The target is a glutaredoxin family protein. Its binding site spans loops, a strand and neighbouring helices, mixing aromatic and charged side chains.

Target sequence: MAIPDVVLLTKADCHLCTEARAAVERVTKSLGVQWTEQRIDSDPQLQERFAEEIPVVLVNGIQRDFWKIDEERLTRTLKKVLES

Starting binder, a three-helix miniprotein of 63 residues: SIRDIIEEHAREYPSLSSEEFNESAARLFDRLAREARDGRERRAAVRLRDRVERRIAAIRADD

Co-folded model of the target and the binder:
Amino acid sequence: MAIPDVVLLTKADCHLCTEARAAVERVTKSLGVQWTEQRIDSDPQLQERFAEEIPVVLVNGIQRDFWKIDEERLTRTLKKVLES
Amino acid sequence: SIRDIIEEHAREYPSLSSEEFNESAARLFDRLAREARDGRERRAAVRLRDRVERRIAAIRADD
């Protein structure tokens, strides 16, 4: 059984991040999966890659969504990892 | 800034689905590129539009 590594990339002063946290929490709680938040504010490489797309959802290091999180798609992605 | 534009877009259209929001943001950046006052501003808007479209395509490919 594979355990997904779910990370939400965020930054300061981010209205969309508030909504993204709630969406990720709802999905992961429903599946019994843990998640973590990673602020990018002090990480220049993450800022260069992701700043304009924050918030970003990574699953096993792959970007699966950004800005407004699609809960149905994230659920499908995480179920596939759990079933693998 | 571009980030501020995305935040304001989100506030203006709170009921959009994730896919609808991304598509409307791509159209917004396309319009900004067409209305840009100088080449630097236009190139920045085009780069963001292209980045968004590539990411939308990549996400859909994983479906």

All structures and binding effects here are model predictions, so experiments might show something different. Every swap is made in the binder.

Binder A10, in the first helix, rests against target L16. Should I expect A to H at position 10 to boost binding?

Result: Yes, a boost is predicted, and this mutant becomes the running best. Histidine keeps the contact and adds a hydrogen bond to target E19, a likely benefit that alanine's methyl cannot offer.

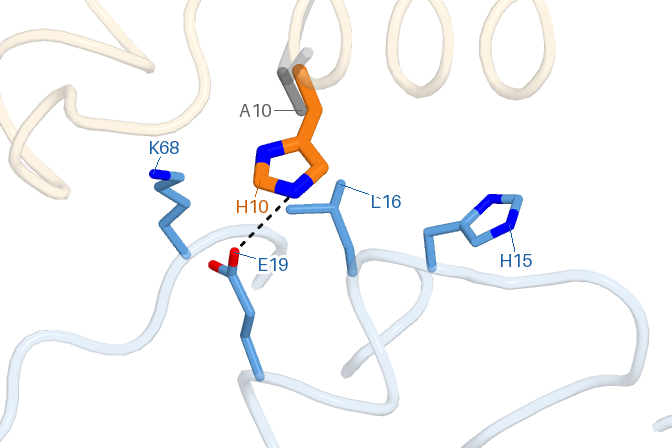
A to H at position 10, old side chain gray and new orange, with target H15, L16, E19 and K68 in blue. Each close-up shows one of several predicted models, with close polar atoms joined by dashes; the discussion ignores those that don't recur across predictions.

In the same helix, binder R3 grazes target K11, C14 and A51, while binder I6 meets target W67. How should R to Q at position 3 plus I to V at position 6 rank against the running best?

Result: Above it in predicted binding, so both swaps stay. Glutamine also brushes target I54, and valine still meets W67. These similar contacts explain little, and neither swap can be credited alone.

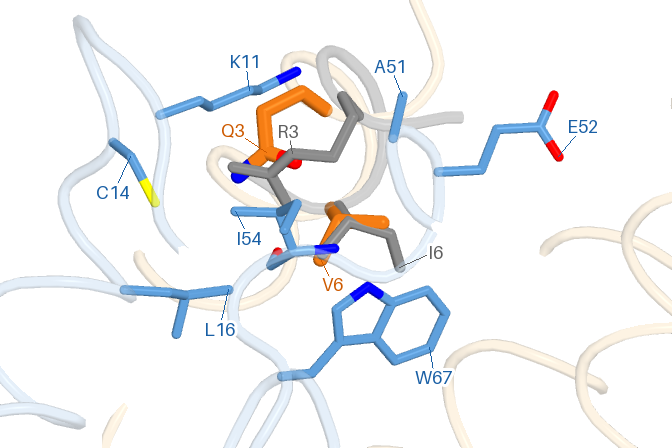
R to Q at position 3 and I to V at position 6, with target K11, C14, A51, I54 and W67.

Binder H10 touches target L16, E19 and K68, while the binder's own E19, in the second helix, pairs with target R73. Would H to E at position 10 plus E to P at position 19 destabilise the complex?

Result: Yes, it is likely much destabilised, and no reliable bound arrangement emerges. Glutamate may repel target E19, and proline may distort the helix while giving up a salt bridge; either could be responsible.

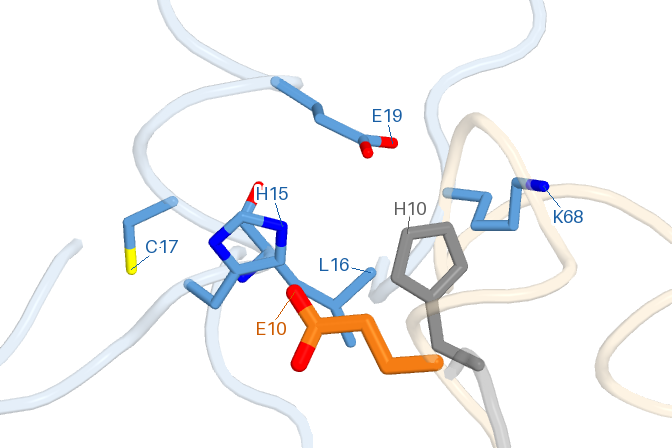
H to E at position 10, overlaid on the earlier pose, with target L16, E19 and K68.

Binder N22, in the second helix, lies against target F66. Does N to I at position 22 leave binding increased, decreased or unchanged?

Result: Decreased, by prediction. Isoleucine still meets F66, so extra hydrophobicity alone seems unhelpful, though the cause is unclear.

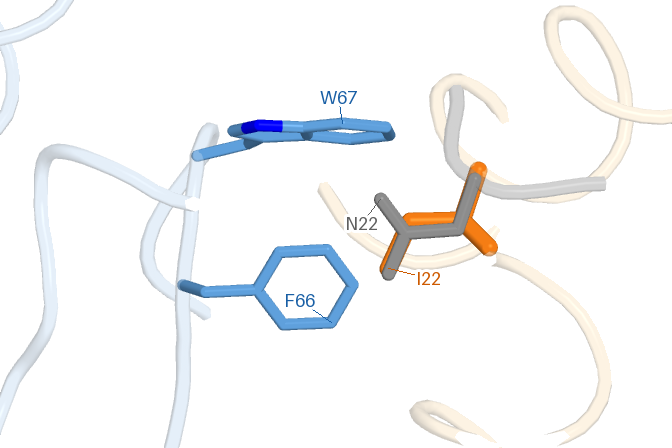
N to I at position 22, with target F66 and W67.

The binder's terminal D63 touches target R73 and forms a salt bridge with target R76. Should I expect D to Y at position 63 to boost binding?

Result: No, expect a steep decline. Tyrosine leans on R76 but loses the salt bridge, suggesting that this basic patch prefers an acid.

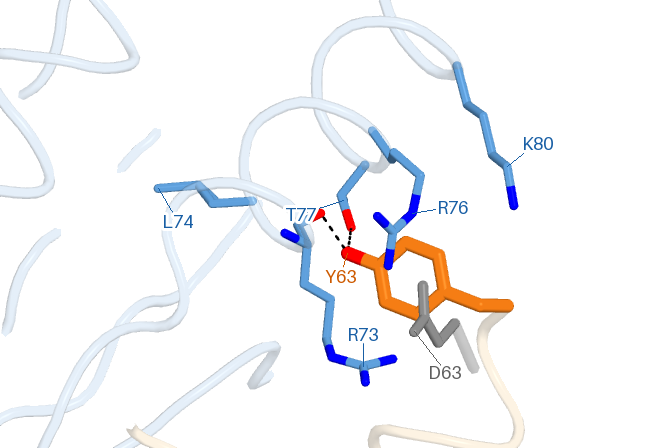
D to Y at position 63, with target R73, R76 and K80.

Binder L16, in a loop, hydrogen-bonds through its backbone to target K68. Where should L to E at position 16 rank against the running best?

Result: Far below it in predicted binding. The backbone bond survives, leaving the drop unexplained; perhaps leucine helps shape the loop.

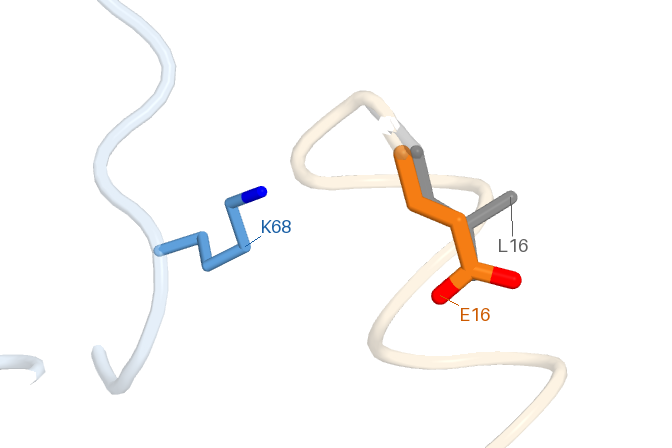
L to E at position 16, with target K68.

Binder S18, in the second helix, hydrogen-bonds to the backbone of target K68 and touches target D70. Would you expect S to Q at position 18 to destabilise the complex?

Result: Yes, strong destabilisation is predicted. Glutamine keeps those contacts and adds hydrogen bonds to target D65 and R73, but binder N22 leaves target F66. The longer side chain may disturb nearby packing.

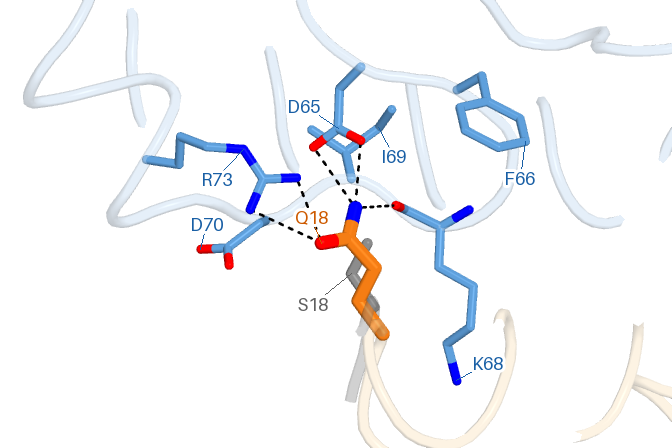
S to Q at position 18, with target D65, F66, K68, D70 and R73.

Binder V52, in the third helix, sits against target W67. Is binding increased, decreased or unchanged by V to A at position 52?

Result: Greatly decreased in the model. Alanine only skims target F66 and W67, and binder N22 and A25 lose contact with these rings. Valine's branches probably fill space that supports this cluster.

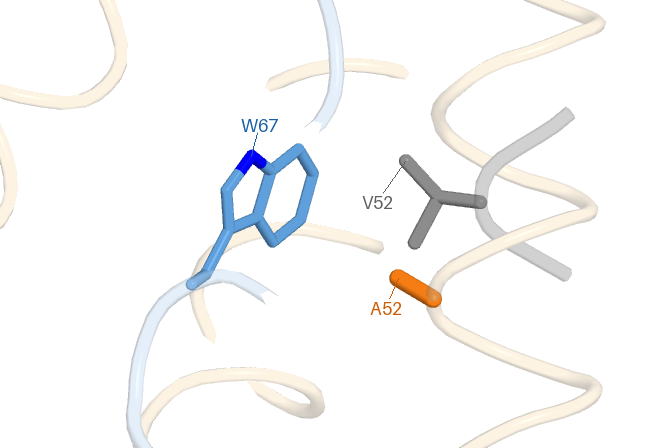
V to A at position 52, with target W67.

Binder F21, in the second helix, presses against target W67 and K68. Should I expect F to Y at position 21 to boost binding?

Result: No, expect a large decline. Tyrosine retains both contacts, but binder E7 loses interactions with target H15 and L16. The added hydroxyl may fit poorly in a snug, nonpolar space.

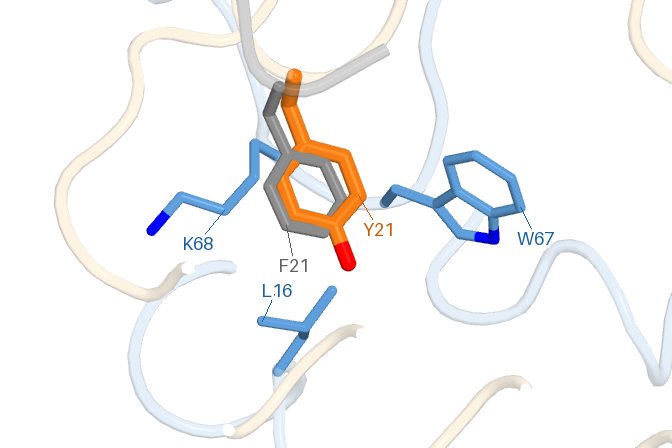
F to Y at position 21, with target L16, W67 and K68.

With binder F21 again against target W67 and K68, how should F to E at position 21 rank against the running best?

Result: Far below it in predicted binding, with no dependable placement on the target. A carboxylate probably cannot replace the ring's nonpolar packing, even beside a lysine.

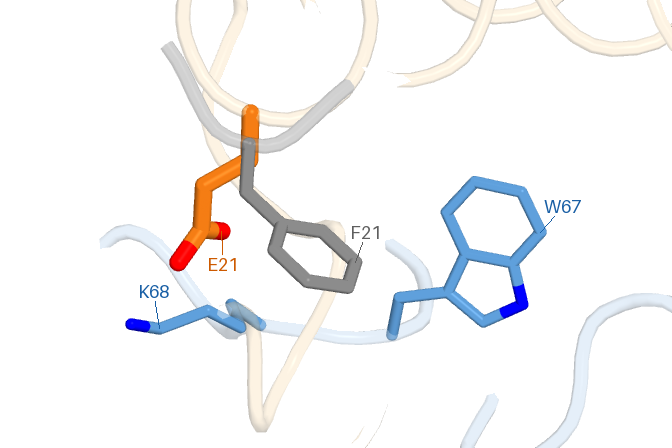
F to E at position 21, overlaid on the earlier pose, with target W67 and K68.

Binder H10 contacts target L16 and K68 and hydrogen-bonds to target E19. Would H to W at position 10 destabilise the complex?

Result: Yes, the predicted loss is large. Tryptophan touches all three but lacks the hydrogen bond, as alanine does, suggesting that this bond matters more than bulk.

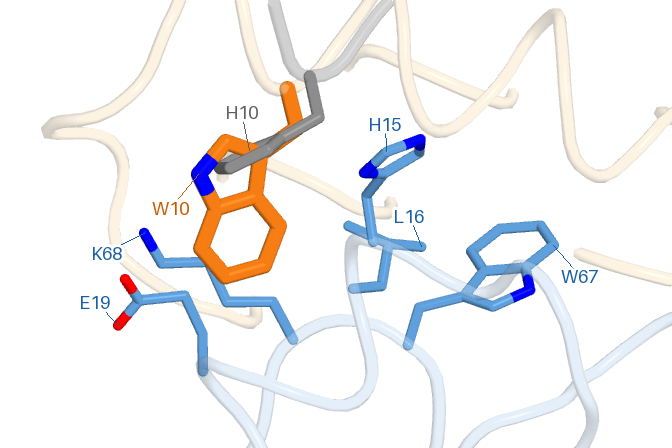
H to W at position 10, with target L16, E19 and K68.

Binder Y13, in a loop, only brushes target K68. Does Y to G at position 13 increase binding, decrease it or leave it unchanged?

Result: A sharp decrease is predicted. Glycine makes no lasting target contact, and the binder shifts, losing contacts with target E52 and H15. Tyrosine may brace a loop that glycine loosens.

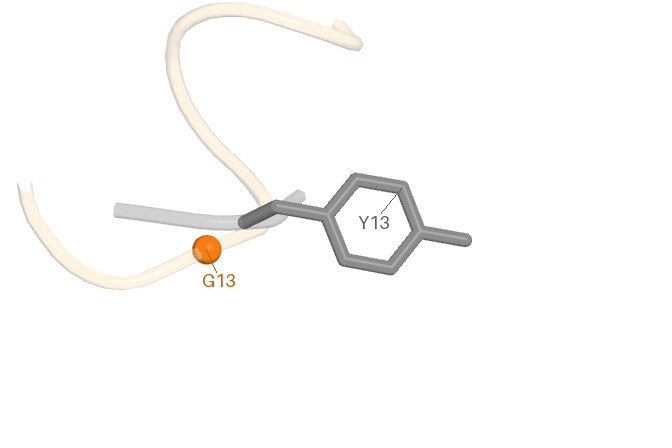
Y to G at position 13, with the old binder overlaid on the new pose.

Binder E19 forms a salt bridge with target R73. Should I expect E to D at position 19 to boost binding?

Result: Yes, a boost is predicted, and the swap carries forward. Aspartate keeps the bridge despite lying near the like charge of target D70. Its shorter side chain may sacrifice less freedom on pairing.

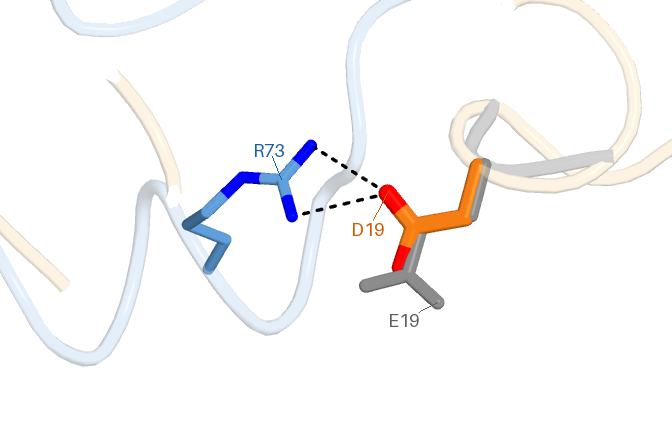
E to D at position 19, with target R73.

Binder L48, in the third helix, scarcely reaches target E52. How should L to M at position 48 rank against the running best?

Result: Above it in predicted binding, making this mutant the running best. Methionine settles against target E52 and W67, probably because its flexible, unbranched chain reaches farther.

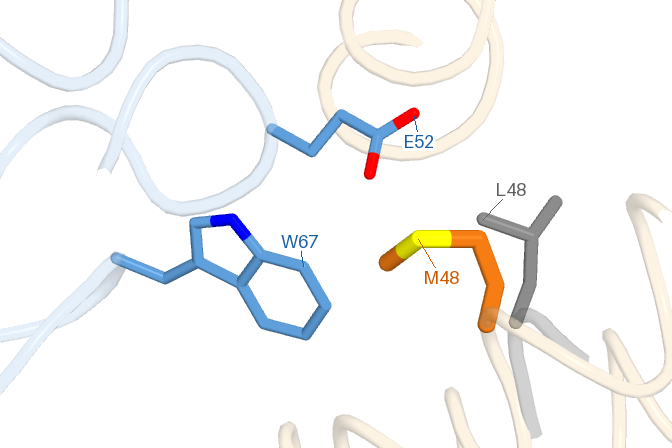
L to M at position 48, with target E52 and W67.

Binder N22 touches target F66, and binder D62, ending the third helix, pairs with target R64. Would N to D at position 22 plus D to G at position 62 destabilise the complex?

Result: Yes, severe destabilisation is expected. The new aspartate still meets F66 but sits near acidic target D65, while glycine loses the salt bridge and merely grazes target K80. Repulsion, the lost bridge or both could contribute.

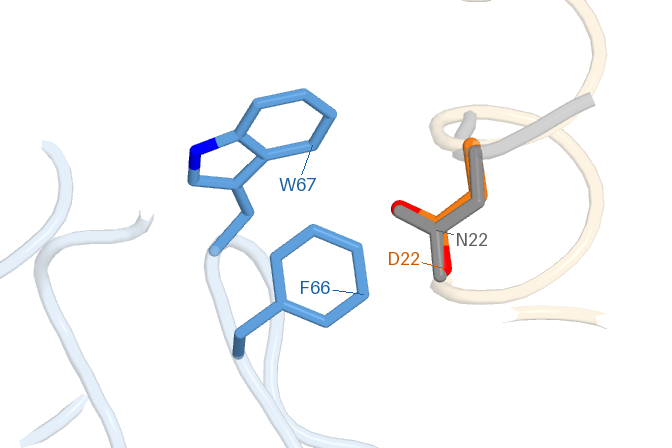
N to D at position 22, with target F66 and W67.

Binder A25, in the second helix, nestles against target W67. Is binding increased, decreased or unchanged by A to E at position 25?

Result: Greatly decreased, by prediction. Glutamate still touches W67, but probably crowds the ring or buries a charge without a partner.

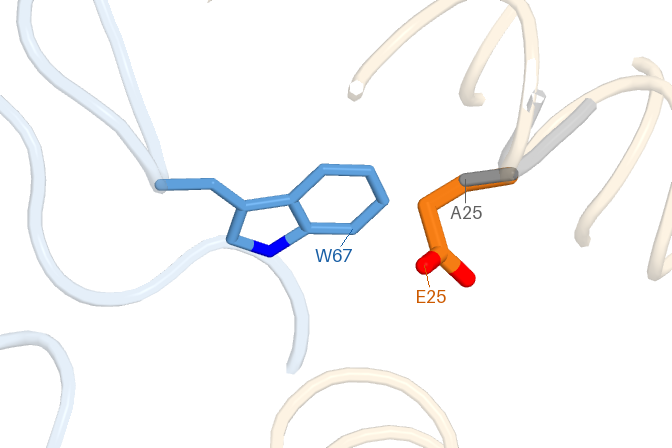
A to E at position 25, with target W67.

The best design overall carries Q3, V6, H10, D19 and M48, and is predicted to bind far better than the start.

Final sequence: SIQDIVEEHHREYPSLSSDEFNESAARLFDRLAREARDGRERRAAVRMRDRVERRIAAIRADD

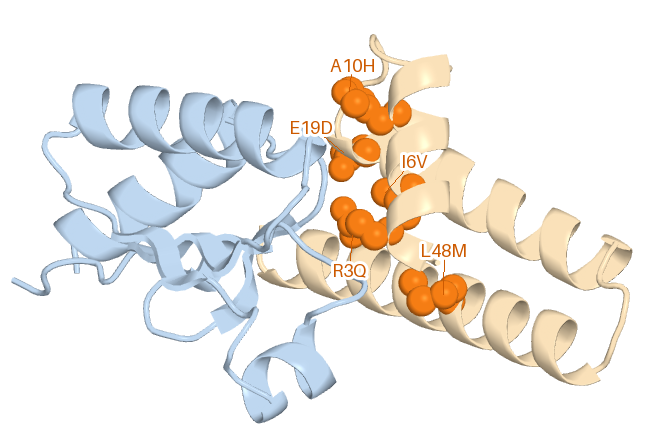
The final complex, target pale blue and binder pale orange, with side chains that differ from the start as orange spheres.

The predictions favor a close nonpolar fit around target W67, supplied by binder V6, F21, A25, M48 and V52. Around it, they favor binder H10 hydrogen-bonding to target E19, a small binder S18 against the backbone of target K68, and a neutral, polar binder N22 beside target F66. Acids at binder positions 19, 62 and 63 complement target R73, R64 and R76 respectively, although position 62 is never tested alone.

They disfavor charge or added polarity against target W67, a smaller side chain at binder position 52, and extra bulk at positions 10 and 18. They also favor keeping the binder's loop residues Y13 and L16, whose side chains appear to matter despite little direct contact with the target.